The target is a DUF1573 domain-containing protein from Saprospirales, or possibly one domain of it.

Target sequence: MPLLLLLTALFTAYLPPETSVEWLSPTEHDFGEIDYNTPVTHFFEYRNTTGSPIVIDNVRPGCGCTAPEWSVVPLEPDSTAALKVVYDARKVGYFRVPIKVYFSSQRKAERLYIEGEVVDRSKPSVDN

Starting minibinder: GSELDYEMYTWYEVYREKLGGGDPAINKAFDAFLAAKTDAEKQKYLDEFLKEHQKAADKHPYED

All structures and binding effects described here were predicted by computation rather than measured.

The first variant carried A40E, in helix 3 of the binder. The starting design had no reliable placement on the target, so A40 had no known partner. The replacement was predicted to be neutral. The placement remained uncertain, and the starting design stayed the incumbent.

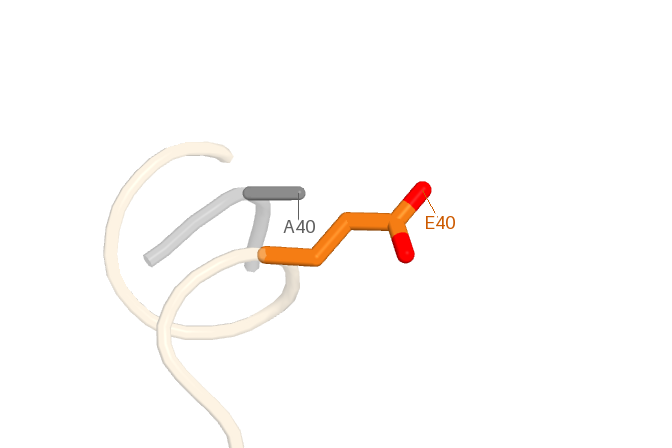
Binder replacement A40E, with no target residue close enough to draw; close-ups show old side chains in gray, new ones in orange and target residues in blue. In every panel, a dashed line is a polar contact in that particular model; some don't hold up in repeat predictions, and the text doesn't count them.

Y6F in helix 1 was combined with H60N and D64N in the C-terminal loop, all at positions without established contacts. This variant scored below the incumbent. It too lacked a dependable pose, leaving no contacts to explain the decline.

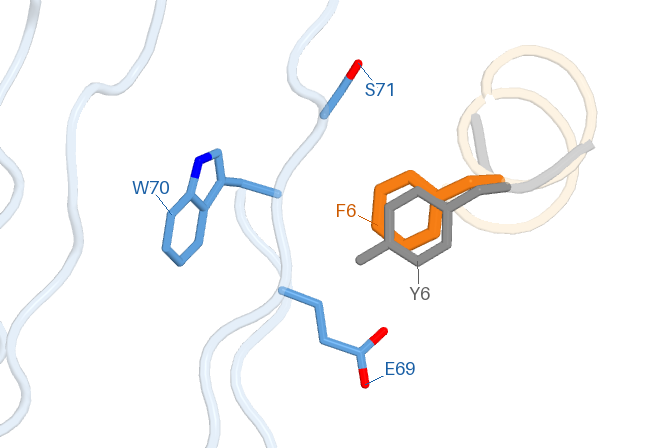
Y6F in an overlay of the binders, with target E69, W70 and S71.

E63F exchanged a loop glutamate, also without a known partner, for an aromatic residue. Predicted binding was weaker. No credible binding mode emerged, and the cause remained unclear.

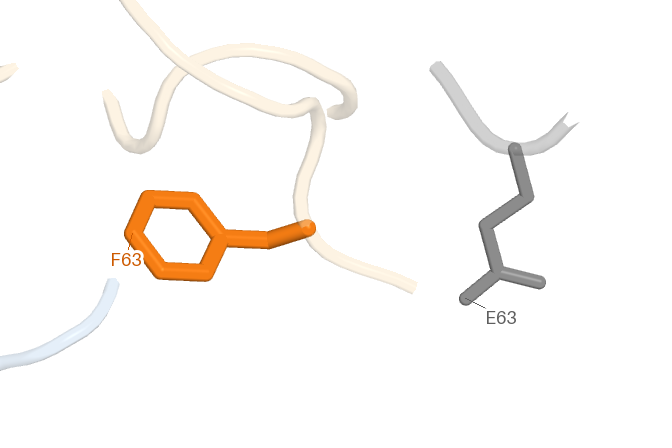
E63F in an overlay of the binders, with no target residue close enough to draw.

Y6F was then tried alone, removing the hydroxyl from a tyrosine with no assigned contacts. Predicted binding was far stronger, and the variant became the incumbent. The binder now had a defined pose, with F6 resting against target P53, P74 and E76. A less polar ring plausibly suited the prolines. The result also suggested that H60N, D64N or both had earlier masked this benefit.

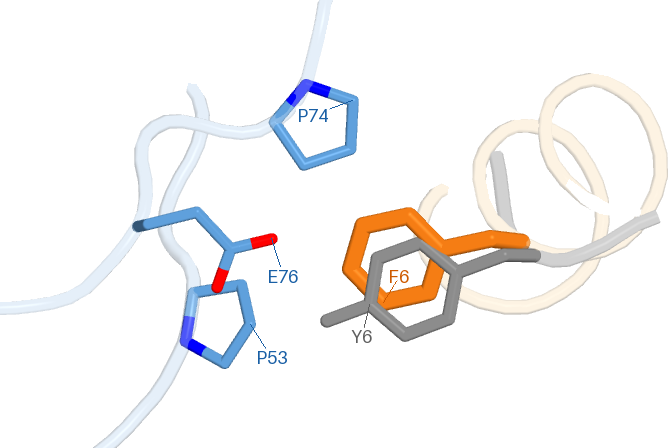
Y6F in an overlay of the binders, with target P53, P74 and E76.

D64W replaced the terminal aspartate, which formed a salt bridge with target R111 and a backbone hydrogen bond to target K100. It was predicted to destabilize the complex severely. The pose became unreliable, probably because tryptophan could not supply the side-chain charge that suited this basic patch.

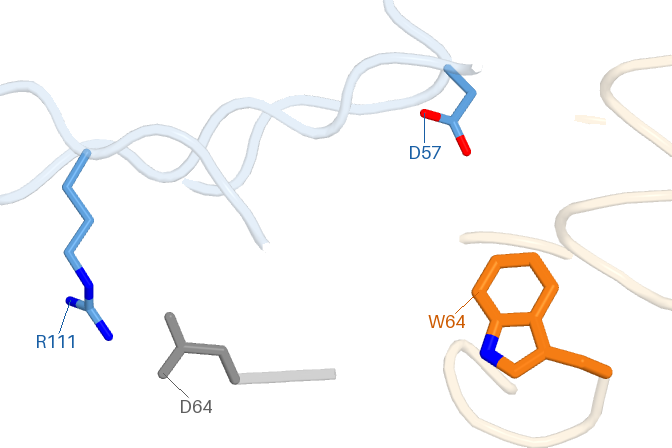
D64W overlaid on the incumbent's pose, with target D57 and R111.

H53Y altered a helix 3 histidine that only grazed target D57. The predicted effect was positive, and the replacement was kept. Y53 lay against D57 and hydrogen-bonded to it, while binder K18 gained a salt bridge to the same aspartate. Binder V14 lost its contact with D57, and binder D58 its hydrogen bond to target N58. The longer reach of tyrosine likely brought a donor to the carboxylate, outweighing those losses.

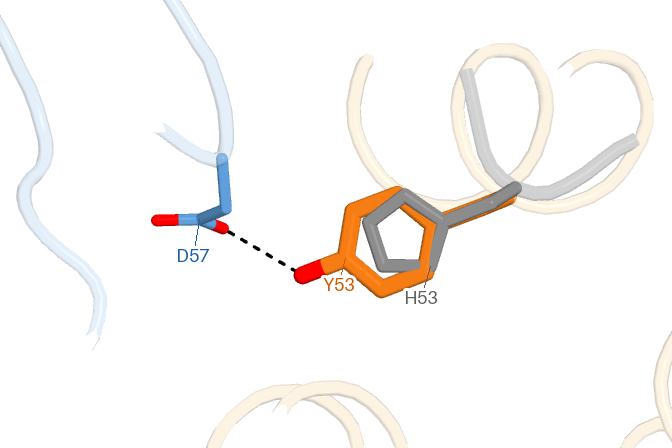
H53Y with target D57.

K59R changed a helix 3 lysine at the fringe of target R60. The variant scored level with the incumbent and was not kept. Arginine made equally marginal contact, as might be expected of a like-charged exchange at the edge of an interface.

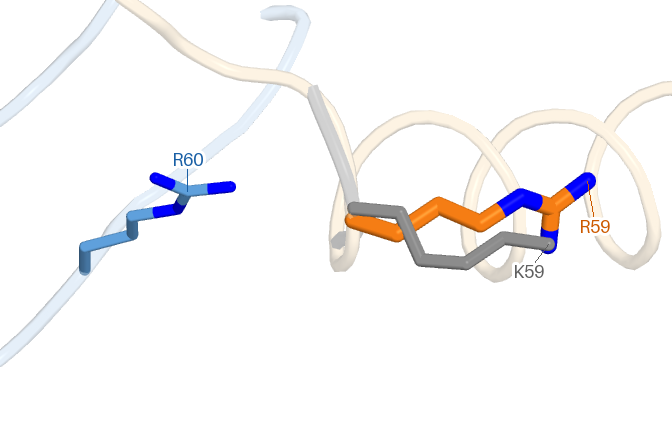
K59R with target R60.

A57S added a hydroxyl to a helix 3 alanine that sat against target N58 and made backbone hydrogen bonds to N58 and R60. Predicted binding was essentially unchanged, so the incumbent stood. Serine hydrogen-bonded to N58 and kept the backbone link to R60, and binder V14 and D58 recovered their lost contacts. The new polar interactions may only have repaid the cost of shedding water.

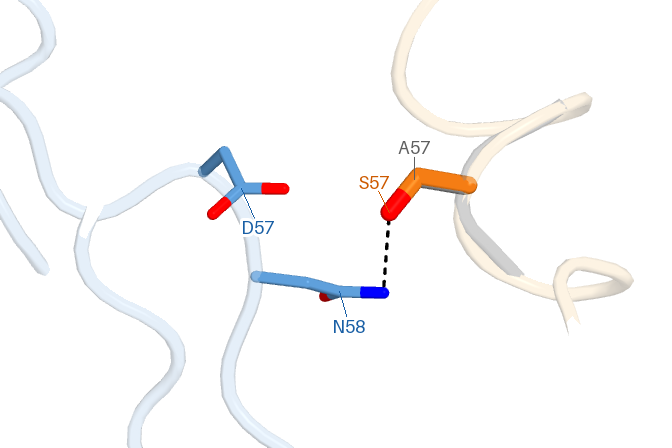
A57S with target D57 and N58.

T10N, K18R and E63D were introduced together. In helix 1, T10 touched target P74, while K18 lay against D57 and S104, paired with the charge of D57 and hydrogen-bonded to the backbone of F103 and Q106. In the loop, E63 formed a salt bridge with target R107. The combination was predicted to be strongly deleterious. No trustworthy pose remained. Both charges were conserved, so side-chain shape may have mattered, although no replacement could be singled out.

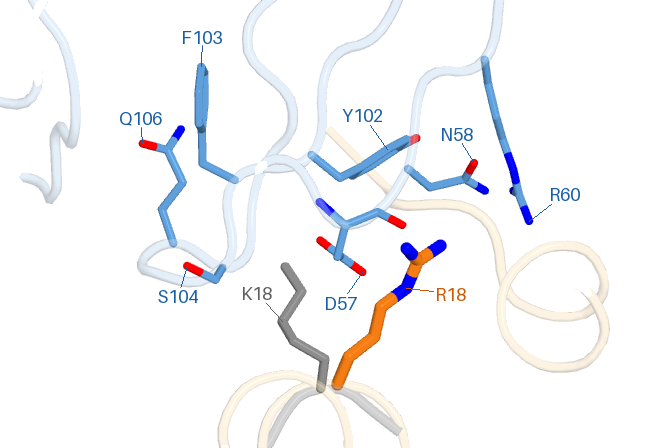
K18R overlaid on the incumbent's pose, with target D57, N58, R60, Y102, F103, S104 and Q106.

Another variant combined F6Y, T10F and A57S. F6 had contacted target P53 and P74, T10 had touched P74, and A57 had adjoined N58 and R60. It scored above the incumbent, and all three replacements were carried forward. F10 spread across target P53, I54, V55 and P74, the restored Y6 touched only P74, and S57 again bonded to N58. Among other shifts, binder D64 gained a hydrogen bond to target Y102, while binder V14 left target V55 and binder E7 drew back from P74.

Fuller coverage of the nonpolar patch was a plausible explanation, and might have made phenylalanine unnecessary at position 6. A57S had been neutral alone, but neither T10F nor F6Y was isolated, so the gain belonged to the combination.

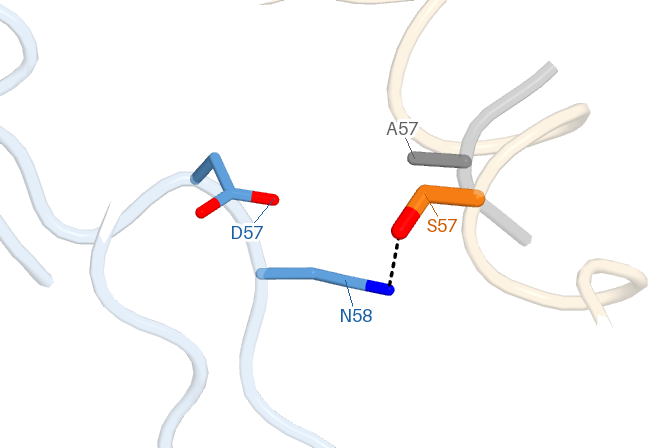
A57S with target D57 and N58.

K18I was tested with Q54Y and D58H in helix 3. K18 engaged target D57, S104 and the nearby backbone, Q54 skimmed target N58 and W70, and D58 hydrogen-bonded to N58 and, through backbone, to R60. The predicted effect was sharply negative, and the binder lost its defined placement. Isoleucine could reproduce none of the lysine's polar bonds, though the other replacements may also have contributed.

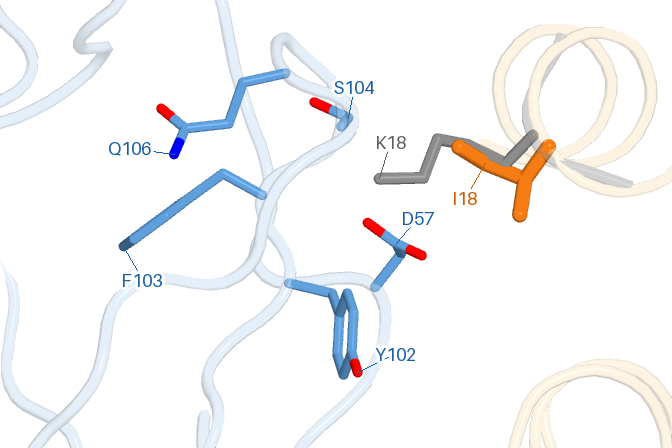
K18I overlaid on the incumbent's pose, with target D57, Y102, F103, S104 and Q106.

D64G removed the side chain of a residue that now formed a salt bridge with target K100 and a hydrogen bond to Y102. Predicted binding was much weaker. The binder adopted a different pose, in which G64 had no persistent partner. Taken with D64W, this suggested that the aspartate helped to anchor the loop.

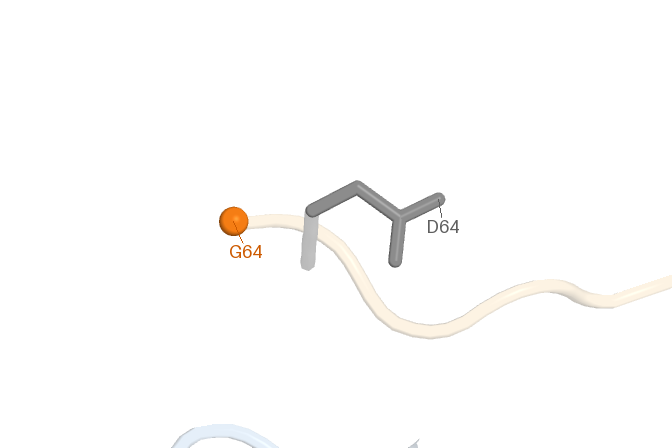
D64G in an overlay of the binders, with no target residue close enough to draw.

Y62M replaced a loop tyrosine that lay against target R60 and Y102. The variant scored far below the incumbent. The pose changed, and methionine found no lasting contact. A flat ring probably fitted the arginine and tyrosine surfaces in a way that a flexible chain could not.

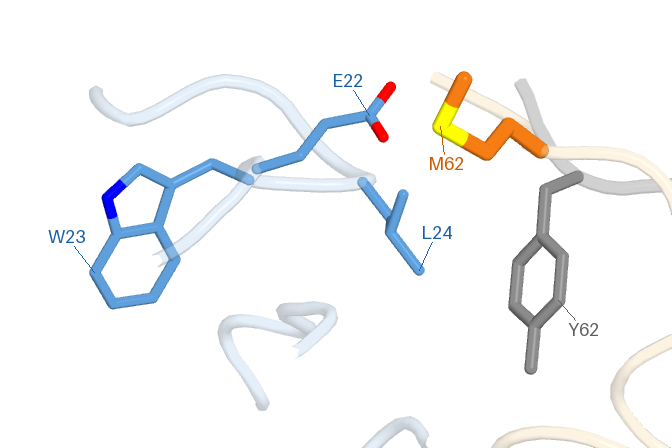
Y62M in an overlay of the binders, with target E22, W23 and L24.

K59L removed the charge from the lysine bordering target R60. It was predicted to be neutral and was not adopted. Leucine remained peripheral, and the loss of contact between binder K18 and target S104 carried no evident cost. Position 59 appeared to contribute little through its side chain.

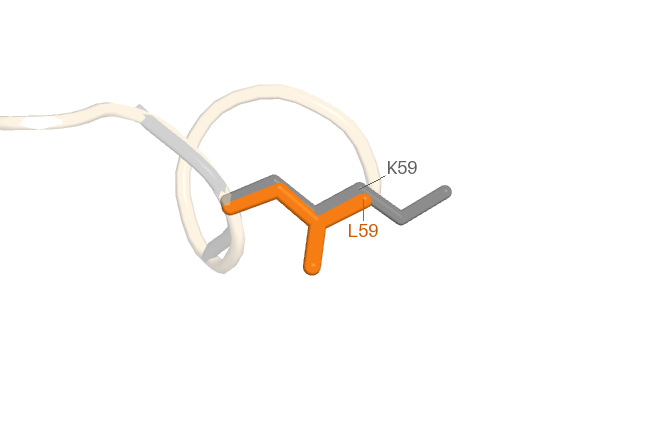
K59L, with no target residue close enough to draw.

D58L made a nonpolar residue of the aspartate that bonded to target N58 and R60. The replacement was predicted to destabilize the complex. Leucine merely brushed both partners, and binder D64 lost its bond to target Y102. New contacts from binder Y62 to target N58, and from binder E63 to target Y102 and R107, apparently could not make up for the missing hydrogen bonds.

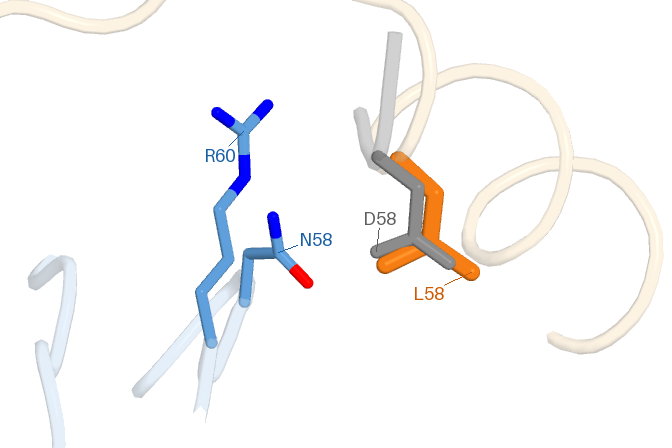
D58L with target N58 and R60.

E7L and E17Q in helix 1 were joined with E63R. E7 had only fleeting contact with target V73 and P74, E63 was similarly loose beside R107 and K108, and E17 had no regular partner. Predicted binding hardly changed, and the incumbent was retained. L7 settled against P74, Q17 grazed target S104, and R63 had no stable contact. These positions seemed tolerant, although opposing effects could have cancelled.

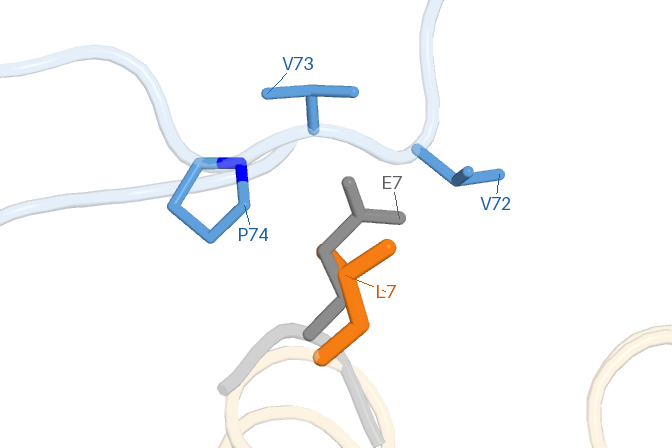
E7L with target V72, V73 and P74.

F10Y, W11F and Y62Q altered three aromatic residues. F10 covered the target's P53 patch, and Y62 met R60 and Y102. W11, in helix 1, lay on target V55, D57 and V72 and hydrogen-bonded to the V72 backbone. The variant was predicted to be highly deleterious and could not be placed reliably. Losing the indole donor, losing the ring at position 62 or adding a hydroxyl at a nonpolar site could each have been responsible.

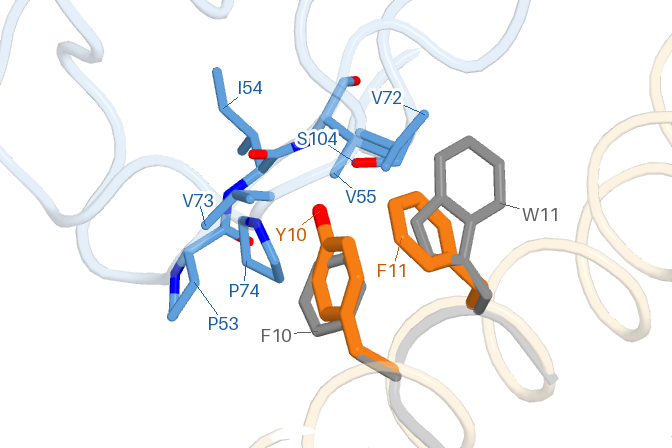
F10Y and W11F overlaid on the incumbent's pose, with target P53, I54, V55, V72, V73, P74 and S104.

F10Y was also combined with Q54S and D64L. F10 occupied the nonpolar patch, Q54 lightly touched target N58 and W70, and D64 linked target K100 and Y102. Predicted binding was far weaker, with no dependable pose. The result agreed with the earlier sensitivity of D64, so it could not show whether F10Y was itself harmful.

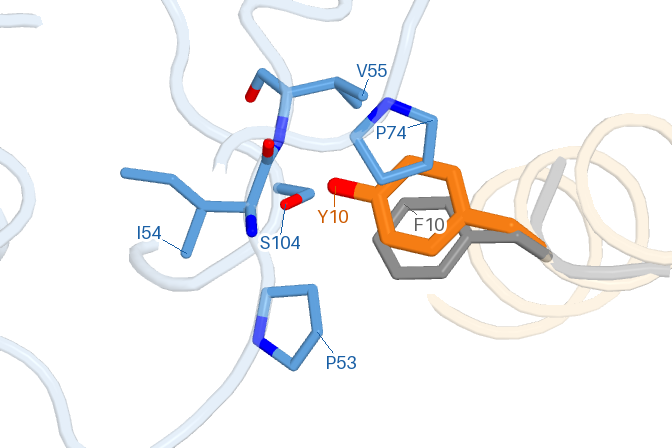
F10Y overlaid on the incumbent's pose, with target P53, I54, V55, P74 and S104.

The best design overall was the variant that introduced F6Y, T10F and A57S. It differed from the start by T10F, H53Y and A57S, had a confidently modelled interface and scored far above the starting design in predicted binding.

Final sequence: GSELDYEMYFWYEVYREKLGGGDPAINKAFDAFLAAKTDAEKQKYLDEFLKEYQKASDKHPYED

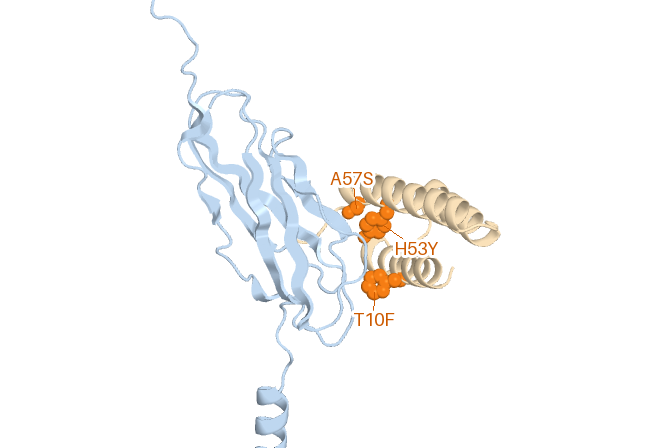
The whole final complex, with the target pale blue, the binder pale orange and side chains that differ from the start as orange spheres.

Against this target, the predictions favor nonpolar coverage of P53, I54, V55, V72 and P74, supplied here by binder Y6, F10, W11 and L50, with W11 also donating a hydrogen bond to the target backbone. They favor donors around target D57, namely a tyrosine at binder position 53 and a lysine at 18. The evidence for F10, W11 and K18 came only from contacts and combined replacements.

Along target N58, R60, K100 and Y102, the predictions favor a hydrogen-bonding aspartate at binder position 58, an aromatic ring at 62 and an aspartate at 64. Position 57 accepted alanine or serine, position 59 accepted basic or nonpolar residues, and positions 7, 17 and 63 tolerated a joint change. The clearest things to avoid, by these predictions, are leucine at 58, loss of the ring at 62 and loss of the acidic side chain at 64.